The binder covers a surface where helices and their neighbouring loops bring hydrophobic side chains together with arginines and acidic residues. This surface belongs to the target, a sigma factor-like helix-turn-helix DNA-binding protein from Candidatus Binatus sp., and the binder is a 118-residue nanobody.

Target sequence: MKRQLNARKSTLPDVNHREDEARQLLAALPSQEQRIVRMRFGIDSEDYAVKEVARVLGISEAEVRTVEDKFLGRFRQTGPT

Starting binder: QVQLVESGGGLVRPGGSLRLSCAASGSISIILRMGWYRQAPGKQRELVARILLFGNTNYADSVKGRFTISRDNAKNAVYLQMNSLKPEDTAVYYCNALIYGPETKDYWGQGTQVTVSS

Predicted complex (target, then binder):
Amino acid sequence: MKRQLNARKSTLPDVNHREDEARQLLAALPSQEQRIVRMRFGIDSEDYAVKEVARVLGISEAEVRTVEDKFLGRFRQTGPT
Amino acid sequence: QVQLVESGGGLVRPGGSLRLSCAASGSISIILRMGWYRQAPGKQRELVARILLFGNTNYADSVKGRFTISRDNAKNAVYLQMNSLKPEDTAVYYCNALIYGPETKDYWGQGTQVTVSS
Repeated sequence: MKRQLNARKSTLPDVNHREDEARQLLAALPSQEQRIVRMRFGIDSEDYAVKEVARVLGISEAEVRTVEDKFLGRFRQTGPT
Repeated sequence: QVQLVESGGGLVRPGGSLRLSCAASGSISIILRMGWYRQAPGKQRELVARILLFGNTNYADSVKGRFTISRDNAKNAVYLQMNSLKPEDTAVYYCNALIYGPETKDYWGQGTQVTVSS
């Protein structure tokens, strides 16, 4: 069906697919959930523990874990096949 | 089951260079961060350098400008280029990775000795 263009060039496999995918998933979240993910995983800052994120944002630790599991569970679903 | 395997340690003179490598193998879903810690005899383990999911990095002040961390996501590998080595860089260097899974947790390598001596 569709052919890979110019497989003989020095174009590497896109080793950044997981990062691009993560950015797309992040952008699709509501803004509060984006803040949680950015803080937990150090995307634009240092990473923070679940308790610290909960304290800073005024939410429960369970809410923090729910959001991170939602975000990261997506990656498990799209892992190697 | 995840294994981290370090390589590249050794003996080098002051001012010299070494490159450490660490590769993660096994059942790996998502590596959230990888990095290097070091521990000298009688001291606490300290962060040297790490690289996070989106590529941003953190360095200990003592190594900034001399050490560079990089990664190869296709190989699940991280590298530490150590230049201008000093005797105070002598330590066991440990690879570390935080990996997402049923229980998201840190994994550690066994360590590789770096000795800087004349």

All structures and outcomes here come from a structural model, so they are plausible predictions that no experiment has checked. Numbering is sequential along each chain rather than by an antibody scheme. Every substitution is in the binder, and each variant is compared with the parent sequence, the best design so far.

## Variant 1

Q: What do R50D, F54L and G55P do together in CDR2?

A: The variant ranks lower. It reverses a charge, removes an aromatic ring and stiffens the backbone, but neither design docks convincingly, so contacts cannot identify the cause.

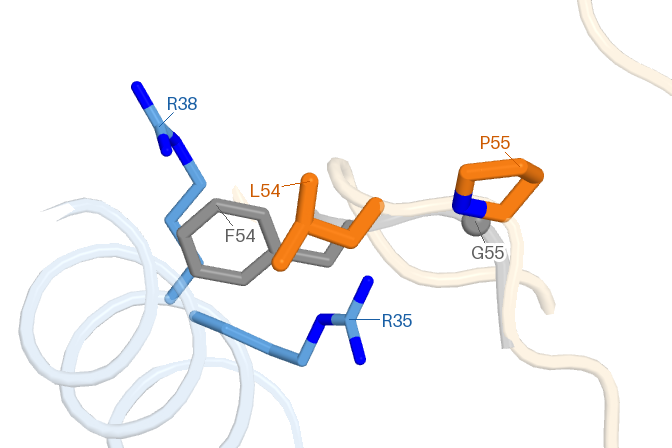
F54L and G55P near target R35 and R38, with the old binder laid onto the new pose, old side chains gray, new ones orange and target residues blue. The close-ups each come from a single predicted structure, whose polar contacts are dashed; only those that persist from model to model count as bonds in the text.

## Variant 2

Q: How does L53M in CDR2 fare?

A: It ranks about level and is not kept. One hydrophobic side chain replaces another, and the binder's placement stays uncertain.

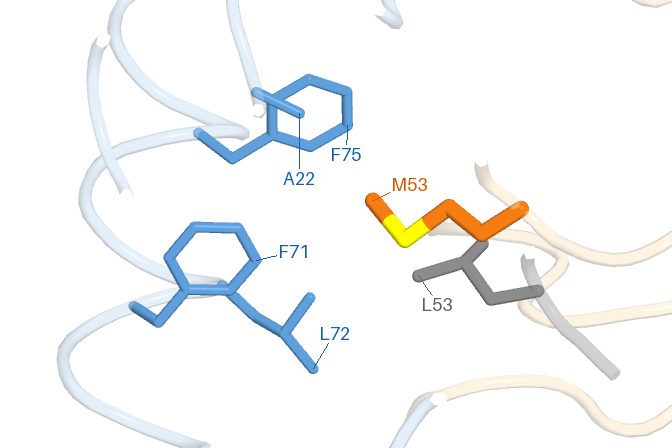
L53M with target A22, F71, L72 and F75.

## Variant 3

Q: What follows from L32S in CDR1?

A: It is predicted to weaken binding. Serine gives up leucine's hydrophobic bulk, a possible cause, although neither design has a dependable pose.

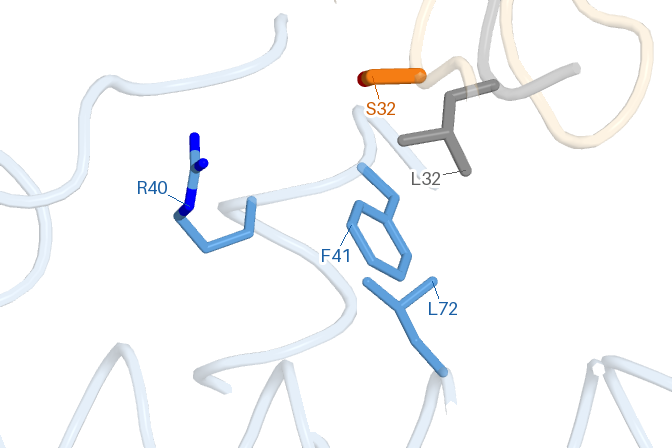
L32S with target R40, F41 and L72.

## Variant 4

Q: What does S29Y in CDR1 do?

A: It comes out ahead in the prediction and becomes the parent sequence. The binder now has a credible pose, with Y29 lying against target F75 and R76 and making a backbone hydrogen bond to target R18. The ring probably offers a packing surface that serine lacks.

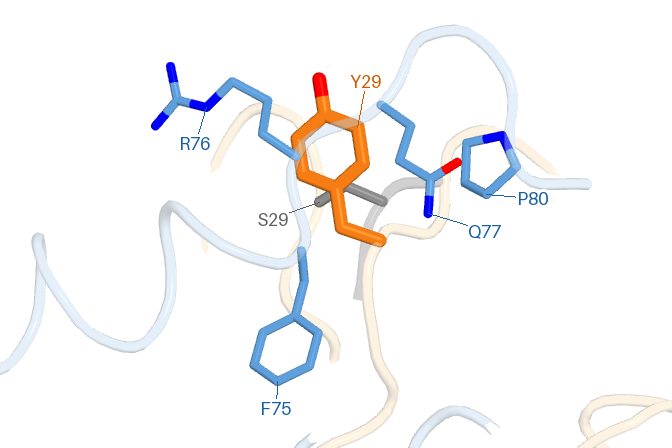
S29Y with target F75, R76, Q77 and P80.

## Variant 5

Q: How does F54L fare alone?

A: The variant is predicted to bind worse. Binder F54 nestles among target A22, R23, L26 and I43, with a backbone hydrogen bond to R23. Leucine leaves the pose uncertain, suggesting that it fills this largely hydrophobic site less well.

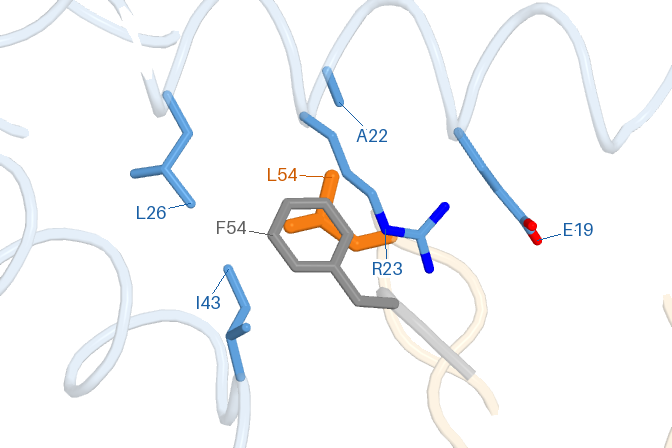
F54L with target E19, A22, R23, L26 and I43.

## Variant 6

Q: What happens with Y29R?

A: It ranks far lower. The pose that holds tyrosine against target F75 and R76 is no longer reliable. Arginine's positive charge may be unwelcome beside target R18 and R76.

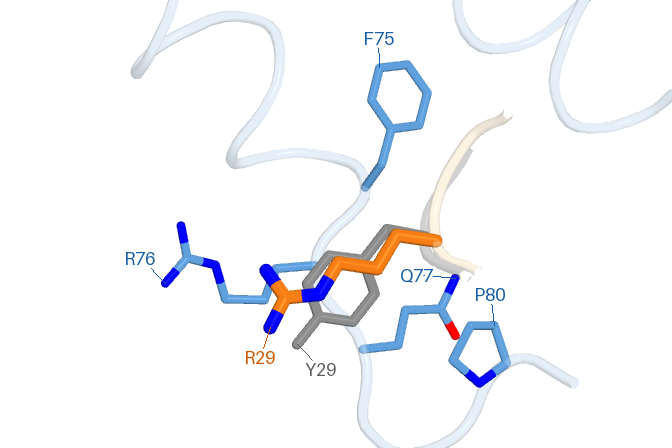
Y29R laid onto the earlier design's pose, with target F75, R76, Q77 and P80.

## Variant 7

Q: What comes of pairing Y29L in CDR1 with L52A in CDR2?

A: The pair ranks higher, and both are carried forward. L29 keeps only the contact with target R76, while A52 grazes target G42 and I43 where leucine rested on G42. Elsewhere, binder N73 gains packing with target V15, and binder Y100 with target R76. These gains may offset the losses, but neither substitution can be credited alone.

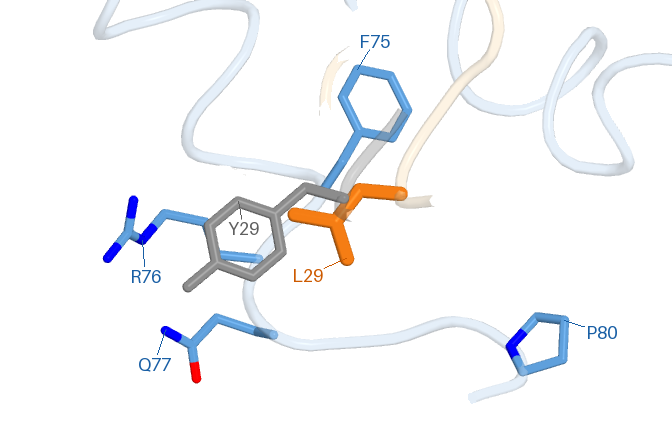
Y29L with target F75, R76, Q77 and P80.

## Variant 8

Q: What is the effect of L53Y?

A: It falls far behind in the prediction. Binder L53 lies against target I43, whereas the tyrosine variant cannot be placed reliably. Since methionine was neutral earlier, a bulky, rigid ring may be the difficulty.

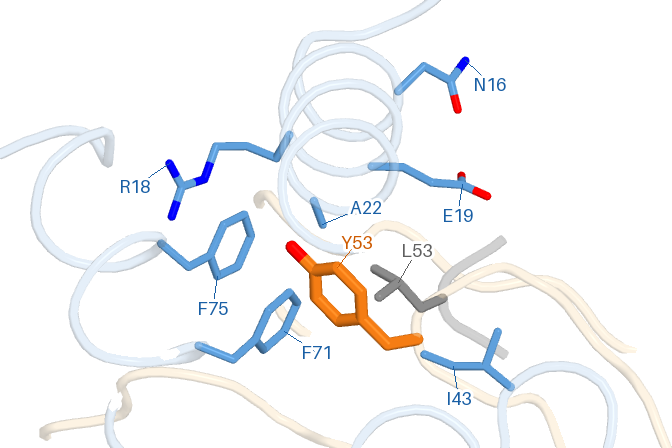
L53Y with target residues including R18, A22, I43 and F75.

## Variant 9

Q: How do I31V in CDR1 and F54V in CDR2 fare?

A: They are predicted to weaken binding greatly, and the pose becomes doubtful. Binder I31 has no consistent target contact, while F54 meets target E19, A22, R23, L26 and I43. Losing the ring is the likelier cause, given F54L, though I31V may contribute.

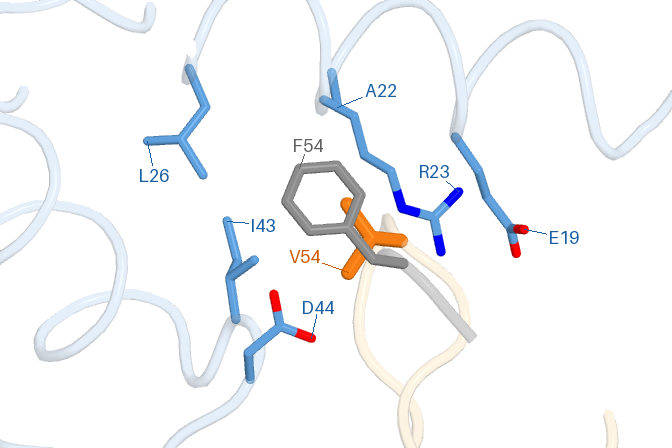
F54V with target E19, A22, R23, L26, I43 and D44.

## Variant 10

Q: What about I30L in CDR1 with K105G in CDR3?

A: This variant ranks much lower. Position 30 still touches target F75, and position 105 makes no lasting contact in either design. Binder F54 loses target E19, and binder N73 shifts from target V15 to N16. Binder N56 gains target I43, and binder Y100 hydrogen-bonds to the backbone of target L72. These mixed changes do not explain the drop.

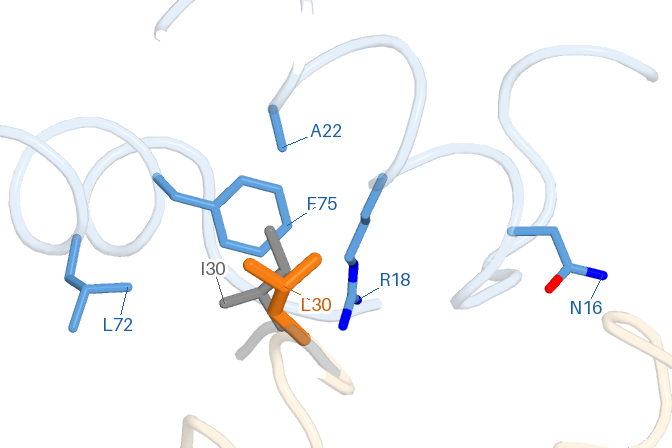
I30L with target N16, R18, A22, L72 and F75.

## Variant 11

Q: What does L29F do?

A: The variant is predicted to bind far worse. Leucine's contact with target R76 gives way to an uncertain pose. Because the similar tyrosine is favored here, a ring alone seems insufficient, but the contacts do not reveal why.

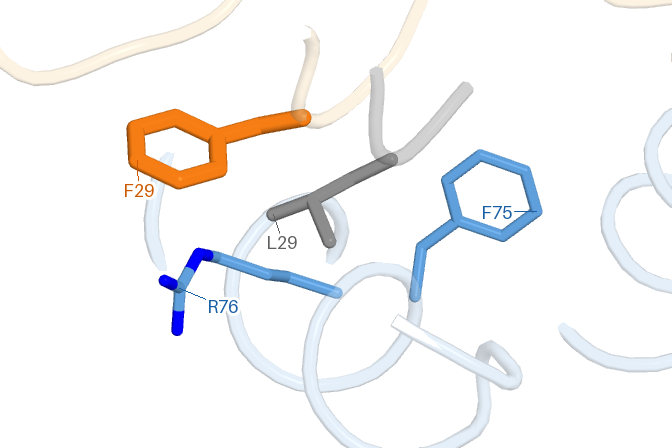
L29F with target F75 and R76.

## Variant 12

Q: What happens with L29Y, A52Q and T104L, one in each CDR?

A: Together they are predicted to strengthen binding, and all enter the parent sequence. Y29 regains its backbone hydrogen bond to target R18 and spreads across F75, R76, G79 and P80. Q52 rests on target G42, and L104 meets target F41 and L72, where threonine only brushed L72. Binder I30 also gains target R18, while binder Y100 loses target R76. Broader packing plausibly helps, though each substitution's share is unknown.

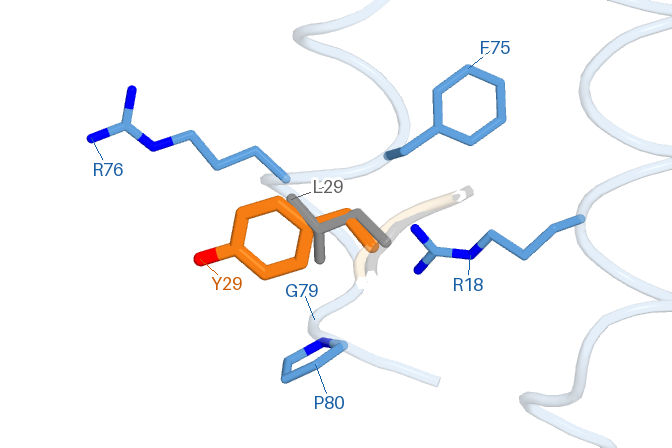
L29Y with target R18, F75, R76, G79 and P80.

## Variant 13

Q: How does the combination I28L, R50D and L98I fare?

A: It comes out far behind in the prediction. L28 preserves the hydrogen bond between its backbone and that of target T81, and I98 loses a faint contact with target F41. R50D removes a salt bridge to target D47 and puts negative charge near an acidic loop, making it a reasonable but unproven suspect.

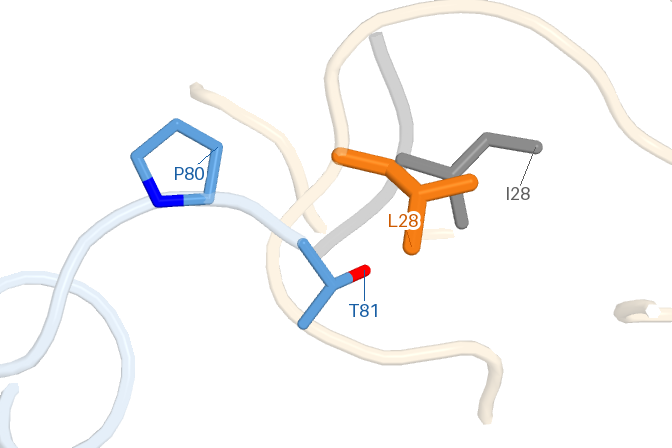
I28L with target P80 and T81.

## Variant 14

Q: What does L32I change?

A: The ranking hardly moves, and leucine stays. Isoleucine keeps target F41 but loses L72. Binder I28 also loses its bond to target T81, and binder N73 its contact with target V15. A similar hydrophobic side chain against F41 appears adequate.

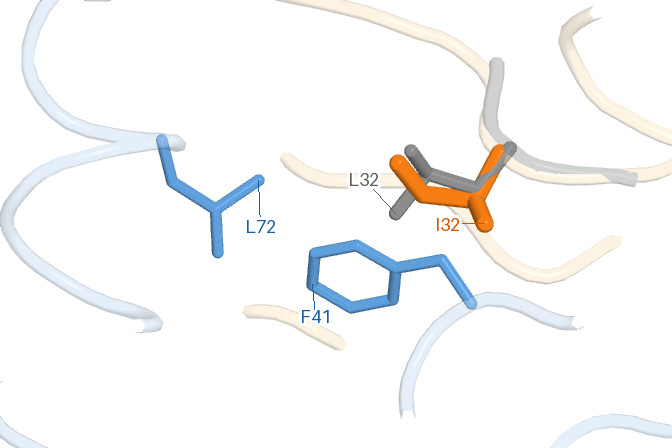
L32I with target F41 and L72.

## Variant 15

Q: What do I28V, Y29N and L32F do together in CDR1?

A: The variant ranks lower. V28 trades the bond to target T81 for packing on V15, and N29 only skims target R18 and F75. F32 adds target F71, while binder Q52 loses target G42. Losing tyrosine's broad contact may outweigh the gains, although the effects cannot be separated.

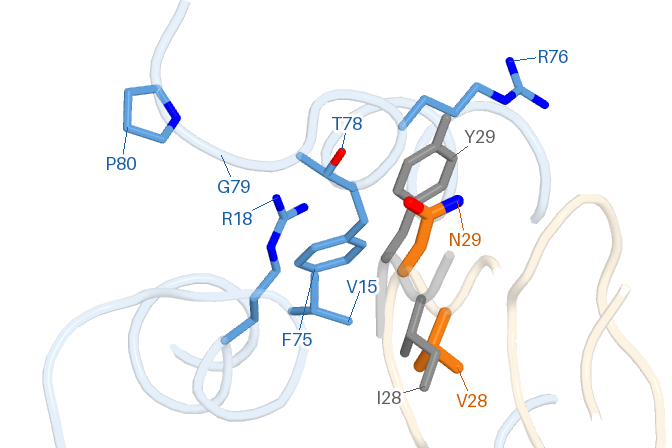
Y29N and I28V with target residues including V15, R18, F75 and R76.

## Variant 16

Q: What is the effect of L98Y in CDR3?

A: The variant is predicted to bind better and becomes the parent sequence. Leucine scarcely reaches target F41, whereas tyrosine hydrogen-bonds to target R40. Its length and polar tip may compensate for losses elsewhere: binder R50's salt bridge to target D47, and the packing of binder N73 and L104 on target V15 and L72, respectively.

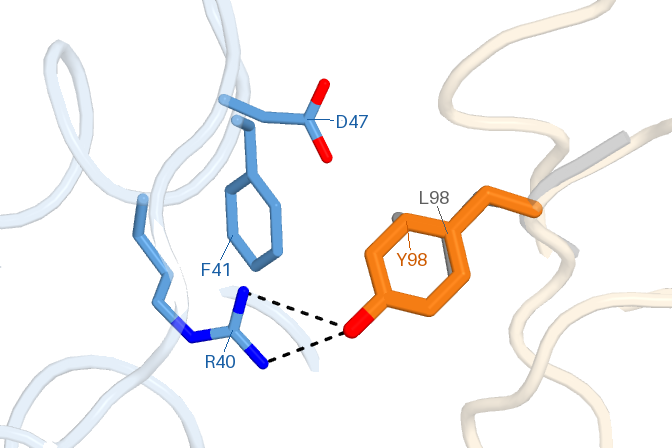
L98Y with target R40, F41 and D47.

## Variant 17

Q: How does L32K fare?

A: It ranks far lower. Lysine keeps the contact with target F41 and forms a salt bridge to E68, but sits close to positively charged R40. Binder Y98 loses its bond to that arginine, and binder Q52 and F54 lose target G42 and E19, respectively. Repulsion and the cost of charge at a hydrophobic spot probably outweigh the new bridge.

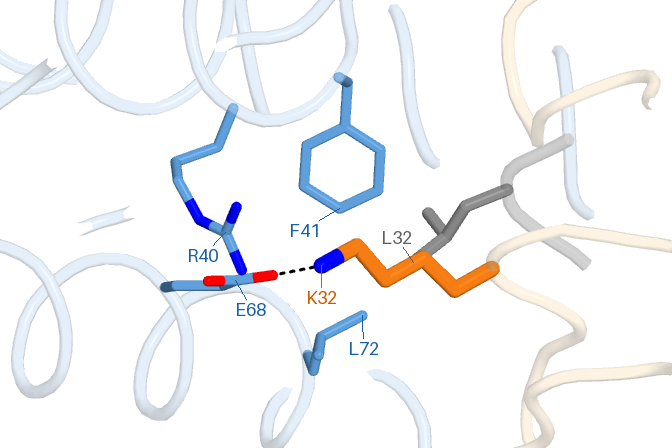
L32K with target R40, F41, E68 and L72.

## The resulting design

Variant 16 is the best overall, carrying S29Y, L52Q, L98Y and T104L relative to the start. It ranks far higher than the starting binder, and its interface is predicted with moderate confidence.

Final binder: QVQLVESGGGLVRPGGSLRLSCAASGSIYIILRMGWYRQAPGKQRELVARIQLFGNTNYADSVKGRFTISRDNAKNAVYLQMNSLKPEDTAVYYCNAYIYGPELKDYWGQGTQVTVSS

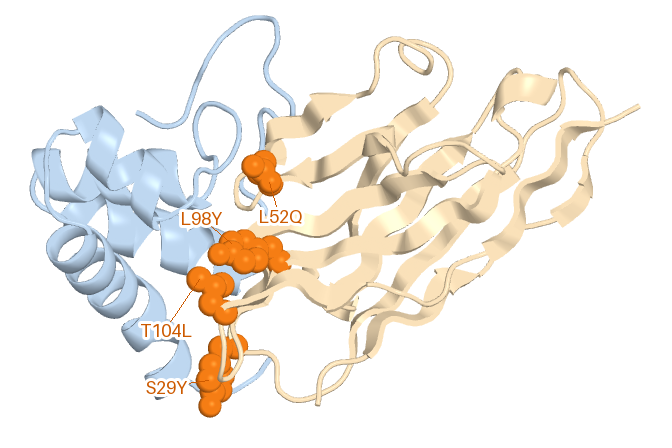
The whole final complex, with the target pale blue, the binder pale orange and side chains that differ from the start as orange spheres.

## What the target wants

The predictions favor a binder with two aromatic anchors: F54 against target A22, R23, L26 and I43, and Y29 across target F75, R76, G79 and P80. Leucine also serves at 29 when paired with L52A. Position 32 suits leucine or isoleucine against target F41, which binder L104 also covers, while binder I30 meets target F75 and binder Y100 meets target L72 and R76.

Around this packing, the favored design supplies complementary polar groups. Binder Y98 hydrogen-bonds to target R40 and binder Q52 to target D47. Binder R33, R50 and framework R71 form salt bridges with target D47, E46 and E19, respectively.

The predictions disfavor smaller aliphatic residues at binder position 54, arginine or phenylalanine at 29, tyrosine at 53, and serine or lysine at 32. They also argue against aspartate at 50, though it appears only alongside other substitutions.